# Mutations in a nanobody designed against ribosomal protein bL21

The target was large ribosomal subunit protein bL21 from Bacillota: MYAIIMTGGKQYRVSEGDTLRVEKLPAEVGEKVVLDKVLAVGEGADLKVGNPYVEGAKVTASVQAQDKAPKIIVFKYKPKKNYRRKQGHRQPYTQLQIEKIEIQ

The starting nanobody, numbered sequentially along its chain, was: EVQLVESGGGLVQPGGSLTLSCAASGFTSSPDDMAWYRQAPGKKRELVAYIFLGGILFYMKSVKGRFTISRDNAKNSVYLQMNSLRAEDTAVYYCAARVIETARMYWGQGTLVTVSS

Structure prediction before any mutation:
């Protein structure tokens, strides 16, 4: 059984036991989160398509990691001429482990 | 006004191939998902193949390996390549498109595929 979920404006195909990185969620590492924007659920040879979400479907995941934007150094006590600029930006993300896909 | 127009249906012998096309117009932006359904006489409409935004695919069991769905987002079009056709593939094939933001599913008028010797 798998689900197509939407979070952070992006779609993901997930199965129980998967690990994935999503747009940052407001949760602590170790916390369980419920992803209820389920666009479709595949089971066996069938696909149940939501309108737009499958009613009663939810995906439970645990937060494995929260990573921050890359080190952008903001020097609040020394201006001088931008002594240090920044480096490339890494988007914040939440790493999840998919624990359970439920319908109803 | 949103319209989905299917084409490419017709009569074909068992083992043959057809390509169905569906052109979508009237959308403010591309639909999120597109799909092909079919309905044989006296049967319920069934999902044949589904393509999600971003390219995630689904095929019903009886067509997997024989049919291929694809889309061209620039033309708002979806295609179904049907190979190794069987008599049981005879049906009216419908194009569908889903817009998630408005919770709307749009349907075409259907194109008949007949697989017969």
């Amino acid at each position: 059984m798998y689900a197509i979920i939407m979070t952070g404006g992006k779609q993901y195909r997930v199965s129980e036991g998967d690990t994935l990185r999503v747009e940052k969620l407001p949760a602590e590492v170790g916390e369980k989160v419920v992803l209820d924007k389920v666009l479709a659920v595949g089971e066996g040879a069938d696909l149940k398509v939501g309108n737009p979400y499958v009613e009663g479907a939810k995906v439970t995941a645990s937060v494995q990691a929260q990573d921050k934007a890359p080190k952008i150094i903001v020097f609040k006590y020394k201006p001088k001429k931008n002594y240090r600029r920044k480096q490339g930006h890494r988007q914040p993300y939440t790493q999840l482990q998919i624990e359970k896909i439920e319908i109803q | 006004e949103v319209q989905l127009v299917e084409s490419g249906g017709g009569l074909v012998q068992p083992g043959g191939s057809l390509t169905l096309s569906c052109a979508a117009s009237g959308f403010t932006s591309s639909p999120d998902d597109m799909a092909w359904y079919r309905q044989a006489p006296g049967k319920k409409r069934e999902l044949v193949a589904y393509i999600f935004l971003g390219g995630i695919l689904f095929y019903m069991k009886s067509v997997k390996g024989r049919f291929t769905i694809s889309r061209d987002n620039a033309k708002n079009s979806v295609y179904l390549q049907m190979n190794s056709l069987r008599a049981e593939d005879t049906a009216v094939y419908y194009c569908a498109a889903r817009v998630i933001e408005t919770a709307r599913m749009y349907w075409g008028q259907g194109t008949l595929v007949t697989v017969s010797s």

All structures and binding outcomes described here were predicted, with no affinity measurements behind them.

## Design 1: D33G+I56V

D33G+I56V was predicted to diminish binding relative to the starting nanobody. Binder D33, in CDR1, had only grazed target Q11, while I56, in CDR2, had rested against target I4. Both mutations removed side-chain atoms, but the variant could not be placed reliably on the target and their effects could not be separated. The starting sequence was retained.

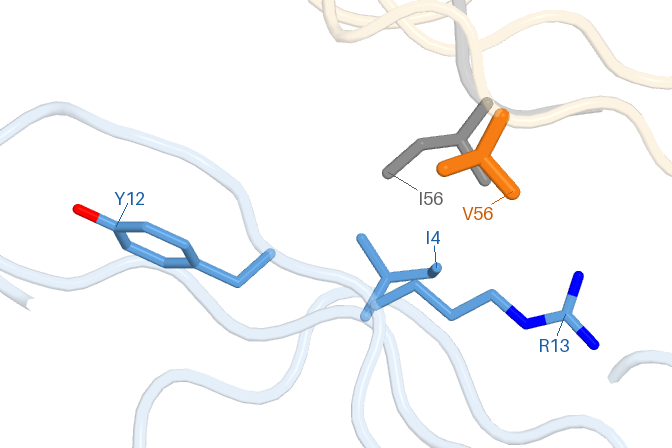
I56V near target I4, Y12 and R13, with the old side chain in gray, the new one in orange and target residues in blue. Throughout, dashed lines are the polar contacts of just the one model drawn; the text counts only contacts that most of the models share.

## Design 2: Y50F

Y50F was predicted to be neutral and was not adopted. Tyrosine and phenylalanine at this CDR2 position both lay against target L47 and V49. In this sequence background, the ring appeared sufficient to cover these aliphatic strand residues without the hydroxyl group.

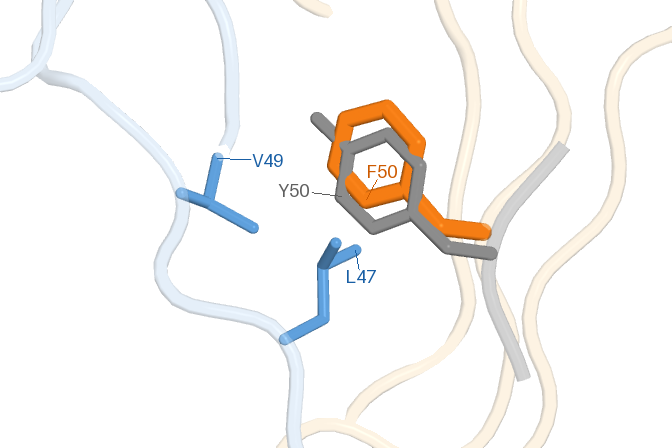
Y50F beside target L47 and V49.

## Design 3: L53S+R98Q

Together, L53S+R98Q were predicted to boost binding, and this became the best design so far. In CDR2, L53 had made marginal contact with target Q11, whereas the small, polar serine formed a hydrogen bond to it. In CDR3, R98 had hydrogen-bonded to the backbone of target L39, G50 and P52 and leaned on L39. The shorter glutamine kept only the bond to G50 and lay against P52. The serine's bond may have offset those losses, although neither mutation was tested alone.

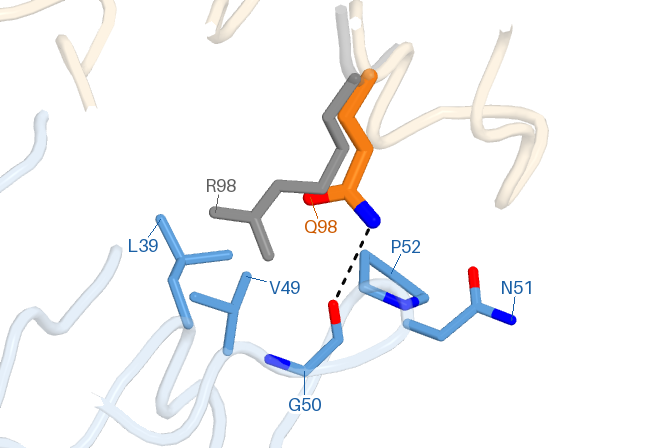
R98Q with target L39, V49, G50, N51 and P52.

## Design 4: F52I+G54N+F58M

F52I+G54N+F58M, all in CDR2, was predicted to be strongly deleterious compared with design 3. Binder F52 had covered a hydrophobic patch formed by target I4, A40 and L47, and binder F58 had lain along target D46 and L47. Binder G54 had just reached target Q11. No dependable binding arrangement emerged for the variant. Exchanging flat rings for aliphatic side chains may have loosened the packing, though the added side chain at position 54 could also have contributed.

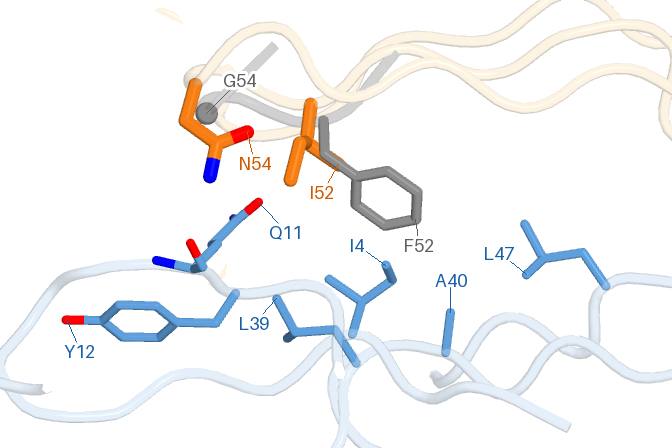
F52I and G54N, overlaid on the earlier design's pose, with target I4, Q11, A40 and L47 among the residues shown.

## Design 5: F52R+I100L

Binding was predicted to diminish sharply with F52R+I100L, and the pair was discarded. Binder I100, in CDR3, had nestled against target M6, L39, P52 and Y53, and leucine preserved its hydrophobicity while changing its branching. Arginine at binder position 52 introduced a charge where the ring had met target I4, A40 and L47. That seemed the more disruptive change, but the complex was too uncertain to confirm this.

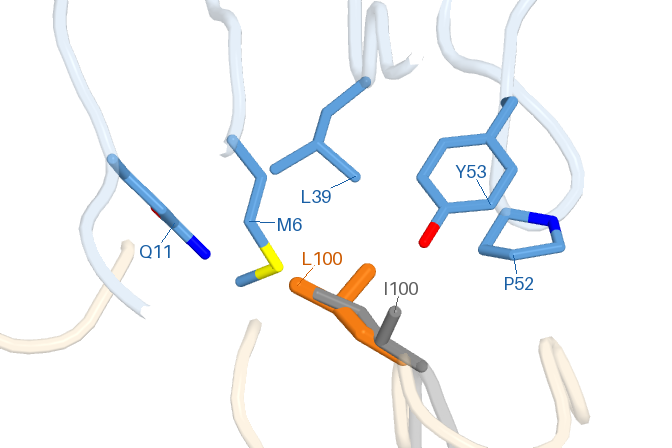
I100L, superimposed on the earlier design's pose, with target M6, Q11, L39, P52 and Y53.

## Design 6: F52W+S53L

The combination F52W+S53L was predicted to be highly deleterious, leaving design 3 in place. Leucine removed the hydroxyl from binder S53, which had hydrogen-bonded to target Q11. Tryptophan kept binder position 52 aromatic but may have been too large for the space over target I4, A40 and L47. Without a reliable model of the bound variant, both explanations remained open.

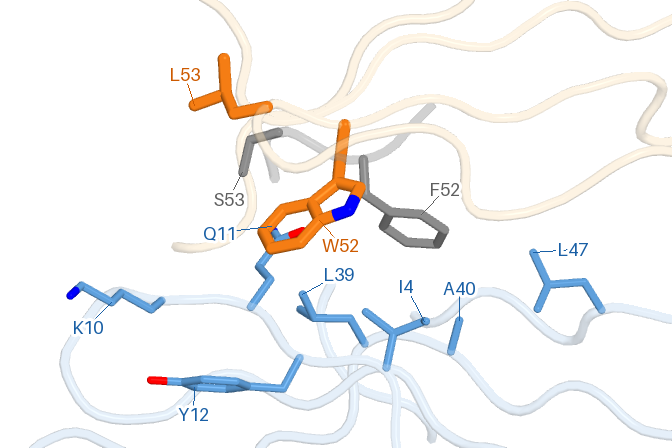
F52W and S53L, laid onto the earlier design's pose, near target residues including I4, Q11, A40 and L47.

## Design 7: F52T+I100Y

F52T+I100Y was predicted to diminish binding greatly and was not kept. Threonine offered much less nonpolar surface than binder F52 had presented to target I4, A40 and L47. Tyrosine added a bulky ring where binder I100 had fitted against target M6, L39, P52 and Y53. Underfilling one site and crowding the other were both plausible, although the variant had no well-defined placement.

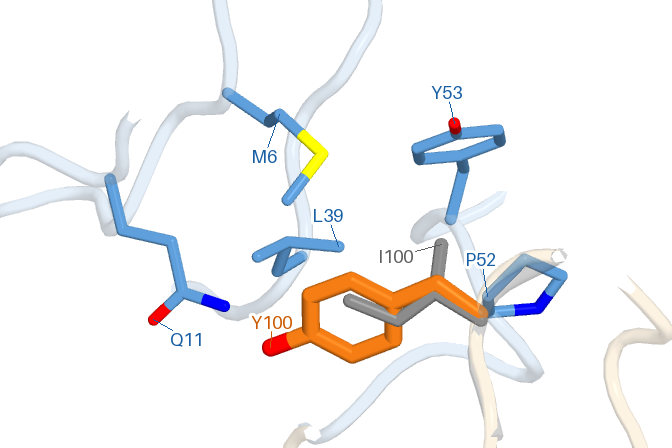
I100Y, overlaid on the earlier design's pose, with target M6, Q11, L39, P52 and Y53.

## Design 8: L57K

The single mutation L57K was predicted to be deleterious and was dropped. Neither leucine nor lysine at this CDR2 position touched the target consistently, so the contacts did not explain the result.

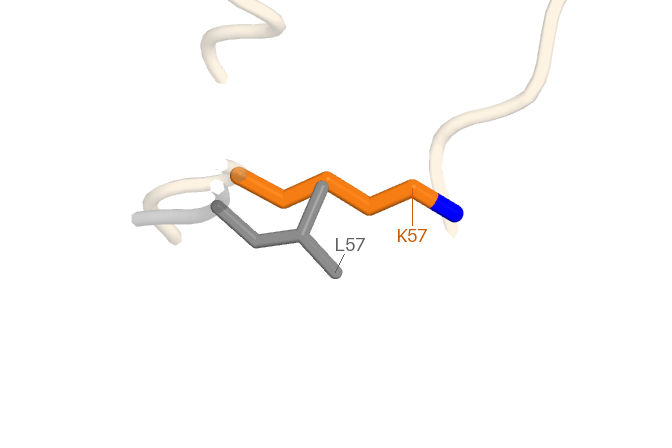
L57K, with no target residue close enough to be drawn.

## Design 9: G54H+A103Y

G54H+A103Y was predicted to be severely deleterious, and design 3 remained the best so far. Binder G54 had brushed target Q11, and A103, in CDR3, had sat against target P52. Both mutations put rings in place of very small residues, and the nanobody no longer adopted a convincing bound position. Lack of room at either site was a possible cause, as was loss of glycine's backbone flexibility.

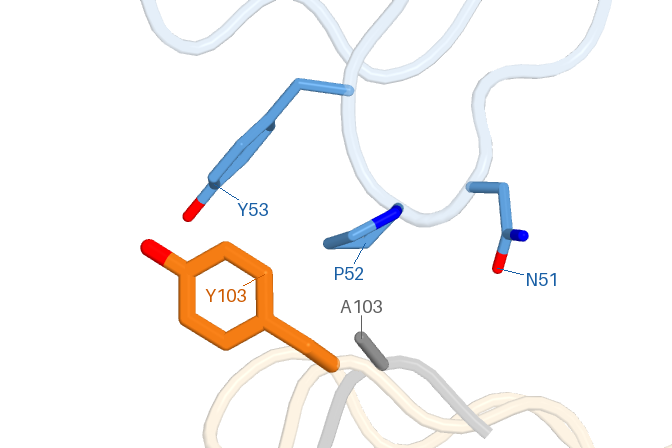
A103Y beside target N51, P52 and Y53.

## Design 10: Y50F

Y50F, this time introduced into design 3, was predicted to diminish binding drastically and was rejected. Binder Y50 had rested on target V49, and the phenylalanine variant could not be positioned with confidence. No hydrogen bond from the hydroxyl to the target was evident to explain this. Since the same mutation had been neutral in the starting nanobody, its effect appeared to depend on the surrounding sequence.

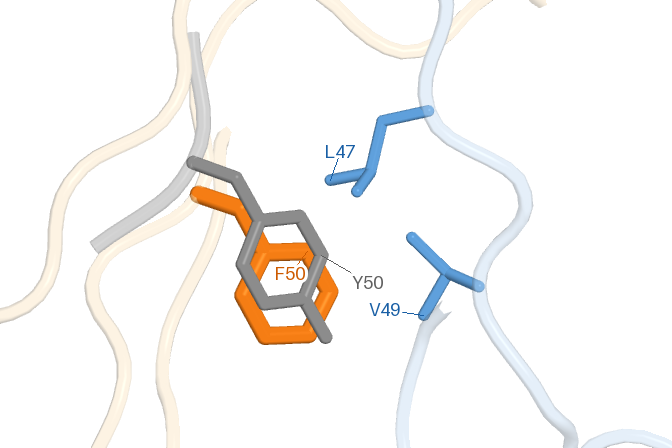
Y50F with target L47 and V49.

## Design 11: Y50W

Y50W was predicted to be deleterious relative to design 3 and was not carried forward. Tryptophan maintained the contact with target V49, but binder Q98 lost its hydrogen bond to the backbone of target G50. The larger ring may have shifted the interface enough to disturb this neighboring interaction.

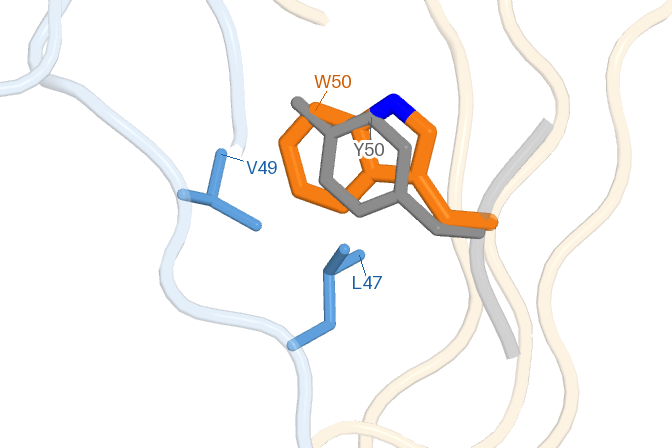
Y50W next to target L47 and V49.

## Design 12: M105R

M105R was predicted to be beneficial, making this the best design so far. Methionine at this CDR3 position had no persistent contact with the target, whereas arginine hydrogen-bonded to the backbone of target G50. Binder Q98 lost its own bond to G50 at the same time. With its long reach and charged donor group, arginine was plausibly the better partner for a backbone carbonyl in this target loop.

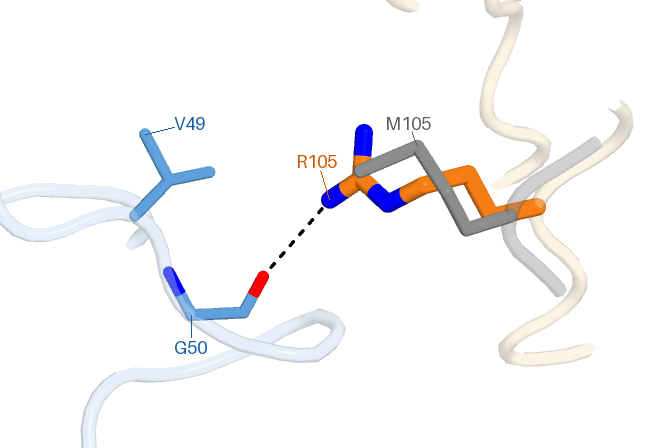
M105R near target V49 and G50.

## Design 13: F58Y+Q98R+I100V

Adding F58Y+Q98R+I100V was predicted to boost binding further, and this replaced design 12 as the best design so far. Binder Y58 kept the ring contacts with target D46 and L47 and added a hydrogen bond to the backbone of target A45. Where Q98 had only rested on target P52, the restored arginine bonded to the backbone of target L39, G50 and P52 and lay against L39 and P52. Binder V100 preserved isoleucine's contacts with target M6, L39, P52 and Y53.

Elsewhere, binder S53 traded a hydrogen bond for packing against target Q11, and binder I56 lost contact with target I4. The arginine's backbone bonds offered an attractive explanation for the gain, but this design did not isolate any one mutation.

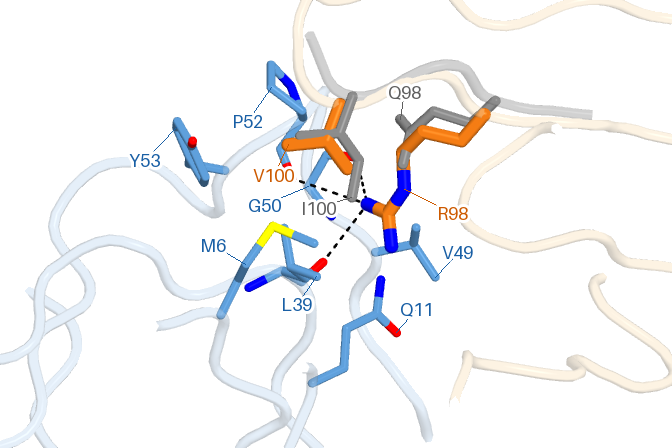
I100V and Q98R with target M6, Q11, L39, V49, G50, P52 and Y53.

## Design 14: D33G+F52R+A103G

Relative to design 13, D33G+F52R+A103G was predicted to diminish binding, and it was set aside. Binder D33 had hydrogen-bonded to target Q11, binder F52 had contacted target I4, Q11, A40 and L47, and binder A103 had met target P52. The nanobody took up a different pose, in which none of the mutated residues steadily engaged the target. Removing side chains while bringing a charge to a largely nonpolar patch probably disfavored the original arrangement.

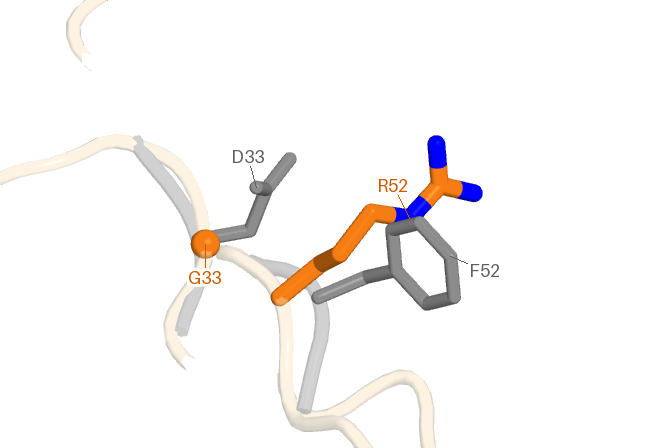
F52R and D33G, with the old binder laid onto the new pose and no target residue near enough to be drawn.

## Design 15: R105M

The reversion R105M was predicted to be deleterious, so arginine stayed. Methionine lost the hydrogen bond to the backbone of target G50, and renewed contact between binder I56 and target I4 evidently did not compensate. Together with design 12, this supported a contribution from R105 whether binder position 98 held glutamine or arginine.

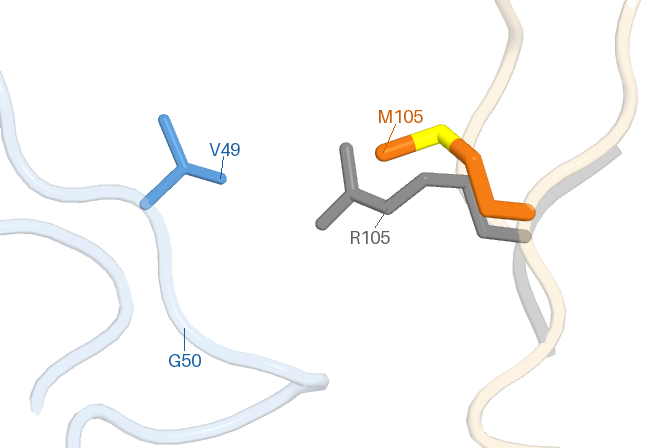
R105M beside target V49 and G50.

## Design 16: R98Y

R98Y alone was predicted to diminish binding severely and was not retained. The arginine had bonded to the backbone of target L39, G50 and P52, and with tyrosine no credible complex was obtained. A rigid ring bearing a hydroxyl presumably could not reproduce the spread of hydrogen-bond donors offered by a guanidinium group. Since glutamine had been accommodated here, the ring's bulk may also have mattered.

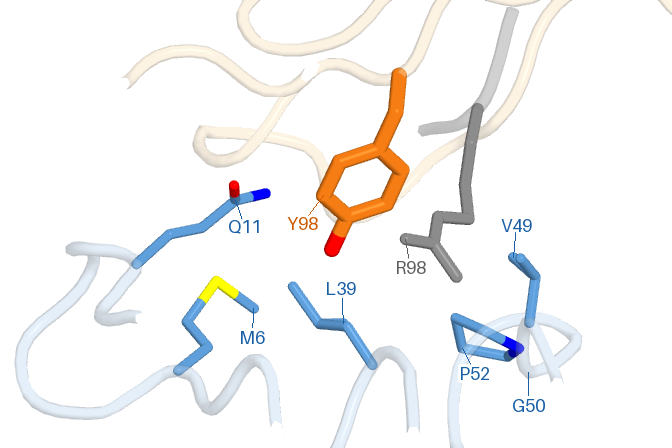
R98Y with target M6, Q11, L39, V49, G50 and P52.

## Design 17: Y50E+Y58H

The pair Y50E+Y58H was predicted to be strongly deleterious, leaving design 13 in place. Glutamate put a negative charge where binder Y50 had covered target V49. Histidine offered a smaller, more polar ring where binder Y58 had lain on target D46 and L47 and reached the backbone of A45. Reduced hydrophobic coverage was a reasonable inference, though the variant's placement was unresolved and neither mutation was tested separately.

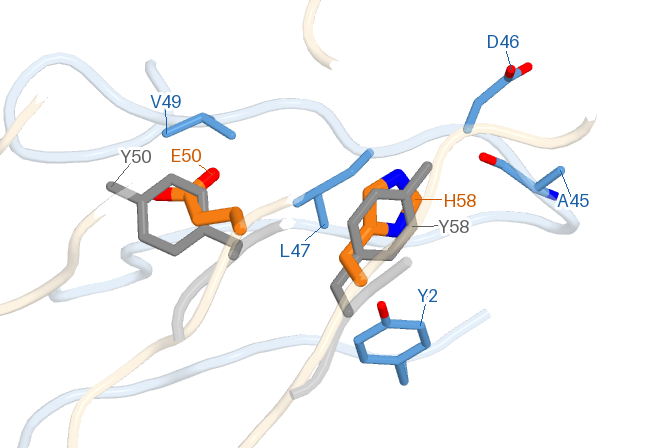
Y58H and Y50E with target Y2, A45, D46, L47 and V49.

## Design 18: Y58F

Y58F was predicted to leave binding essentially unchanged, and tyrosine was kept. Phenylalanine gave up the hydrogen bond to the backbone of target A45 but still lay against target D46 and L47. The ring therefore seemed to matter more than the hydroxyl, suggesting that the gain in design 13 came mainly from Q98R, I100V or both.

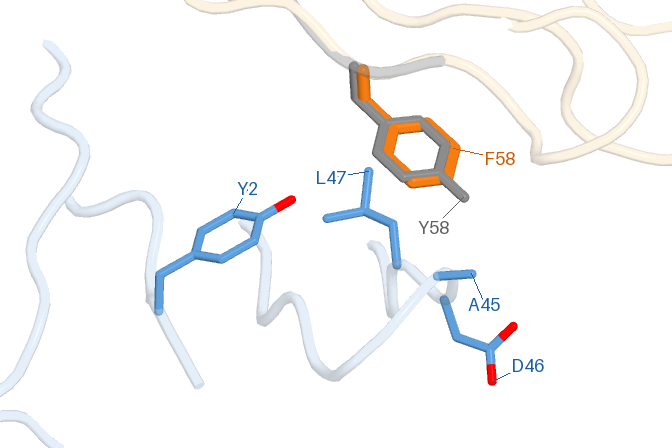
Y58F near target Y2, A45, D46 and L47.

## Final design: L53S+F58Y+I100V+M105R

The best design overall was design 13: EVQLVESGGGLVQPGGSLTLSCAASGFTSSPDDMAWYRQAPGKKRELVAYIFSGGILYYMKSVKGRFTISRDNAKNSVYLQMNSLRAEDTAVYYCAARVVETARRYWGQGTLVTVSS

Its net mutations, L53S+F58Y+I100V+M105R, were predicted to boost binding greatly over the starting nanobody, with position 98 having returned to arginine. The interface was modelled with moderate confidence.

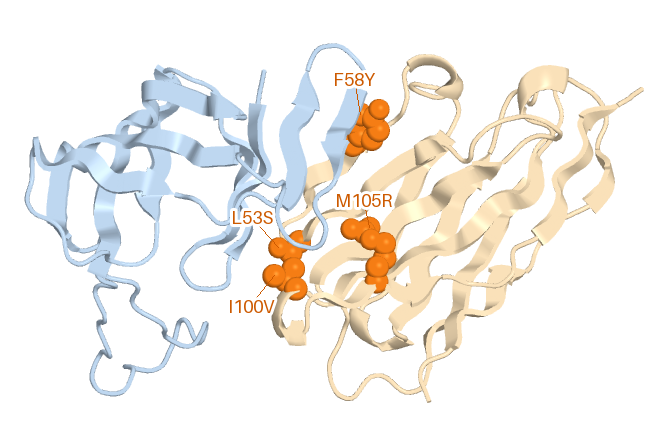
The final complex, with the target in pale blue, the binder in pale orange and side chains that differ from the start as orange spheres.

## What the predictions favored against bL21

The predictions favored aromatic CDR2 side chains over the target's hydrophobic strand residues: binder F52 on target I4, A40 and L47, binder Y50 on target V49, and tyrosine or phenylalanine at binder position 58 along target D46 and L47. Target Q11 was met by small polar residues, hydrogen-bonding in the final model to binder D33 and the backbone of S53.

In CDR3, the favored design used arginines at positions 98 and 105 to engage the target backbone around G50, with single mutations supporting each. Valine or isoleucine at binder position 100 covered target M6, L39, P52 and Y53, and the small binder A103 sat against target P52.

The predictions argued against tyrosine at binder position 98, methionine at 105, lysine at 57 and replacement of Y50, which was neutral at best. Every design that replaced F52, enlarged G54, or changed D33 or A103 also fared worse, although those mutations always came with others and their individual costs remained uncertain.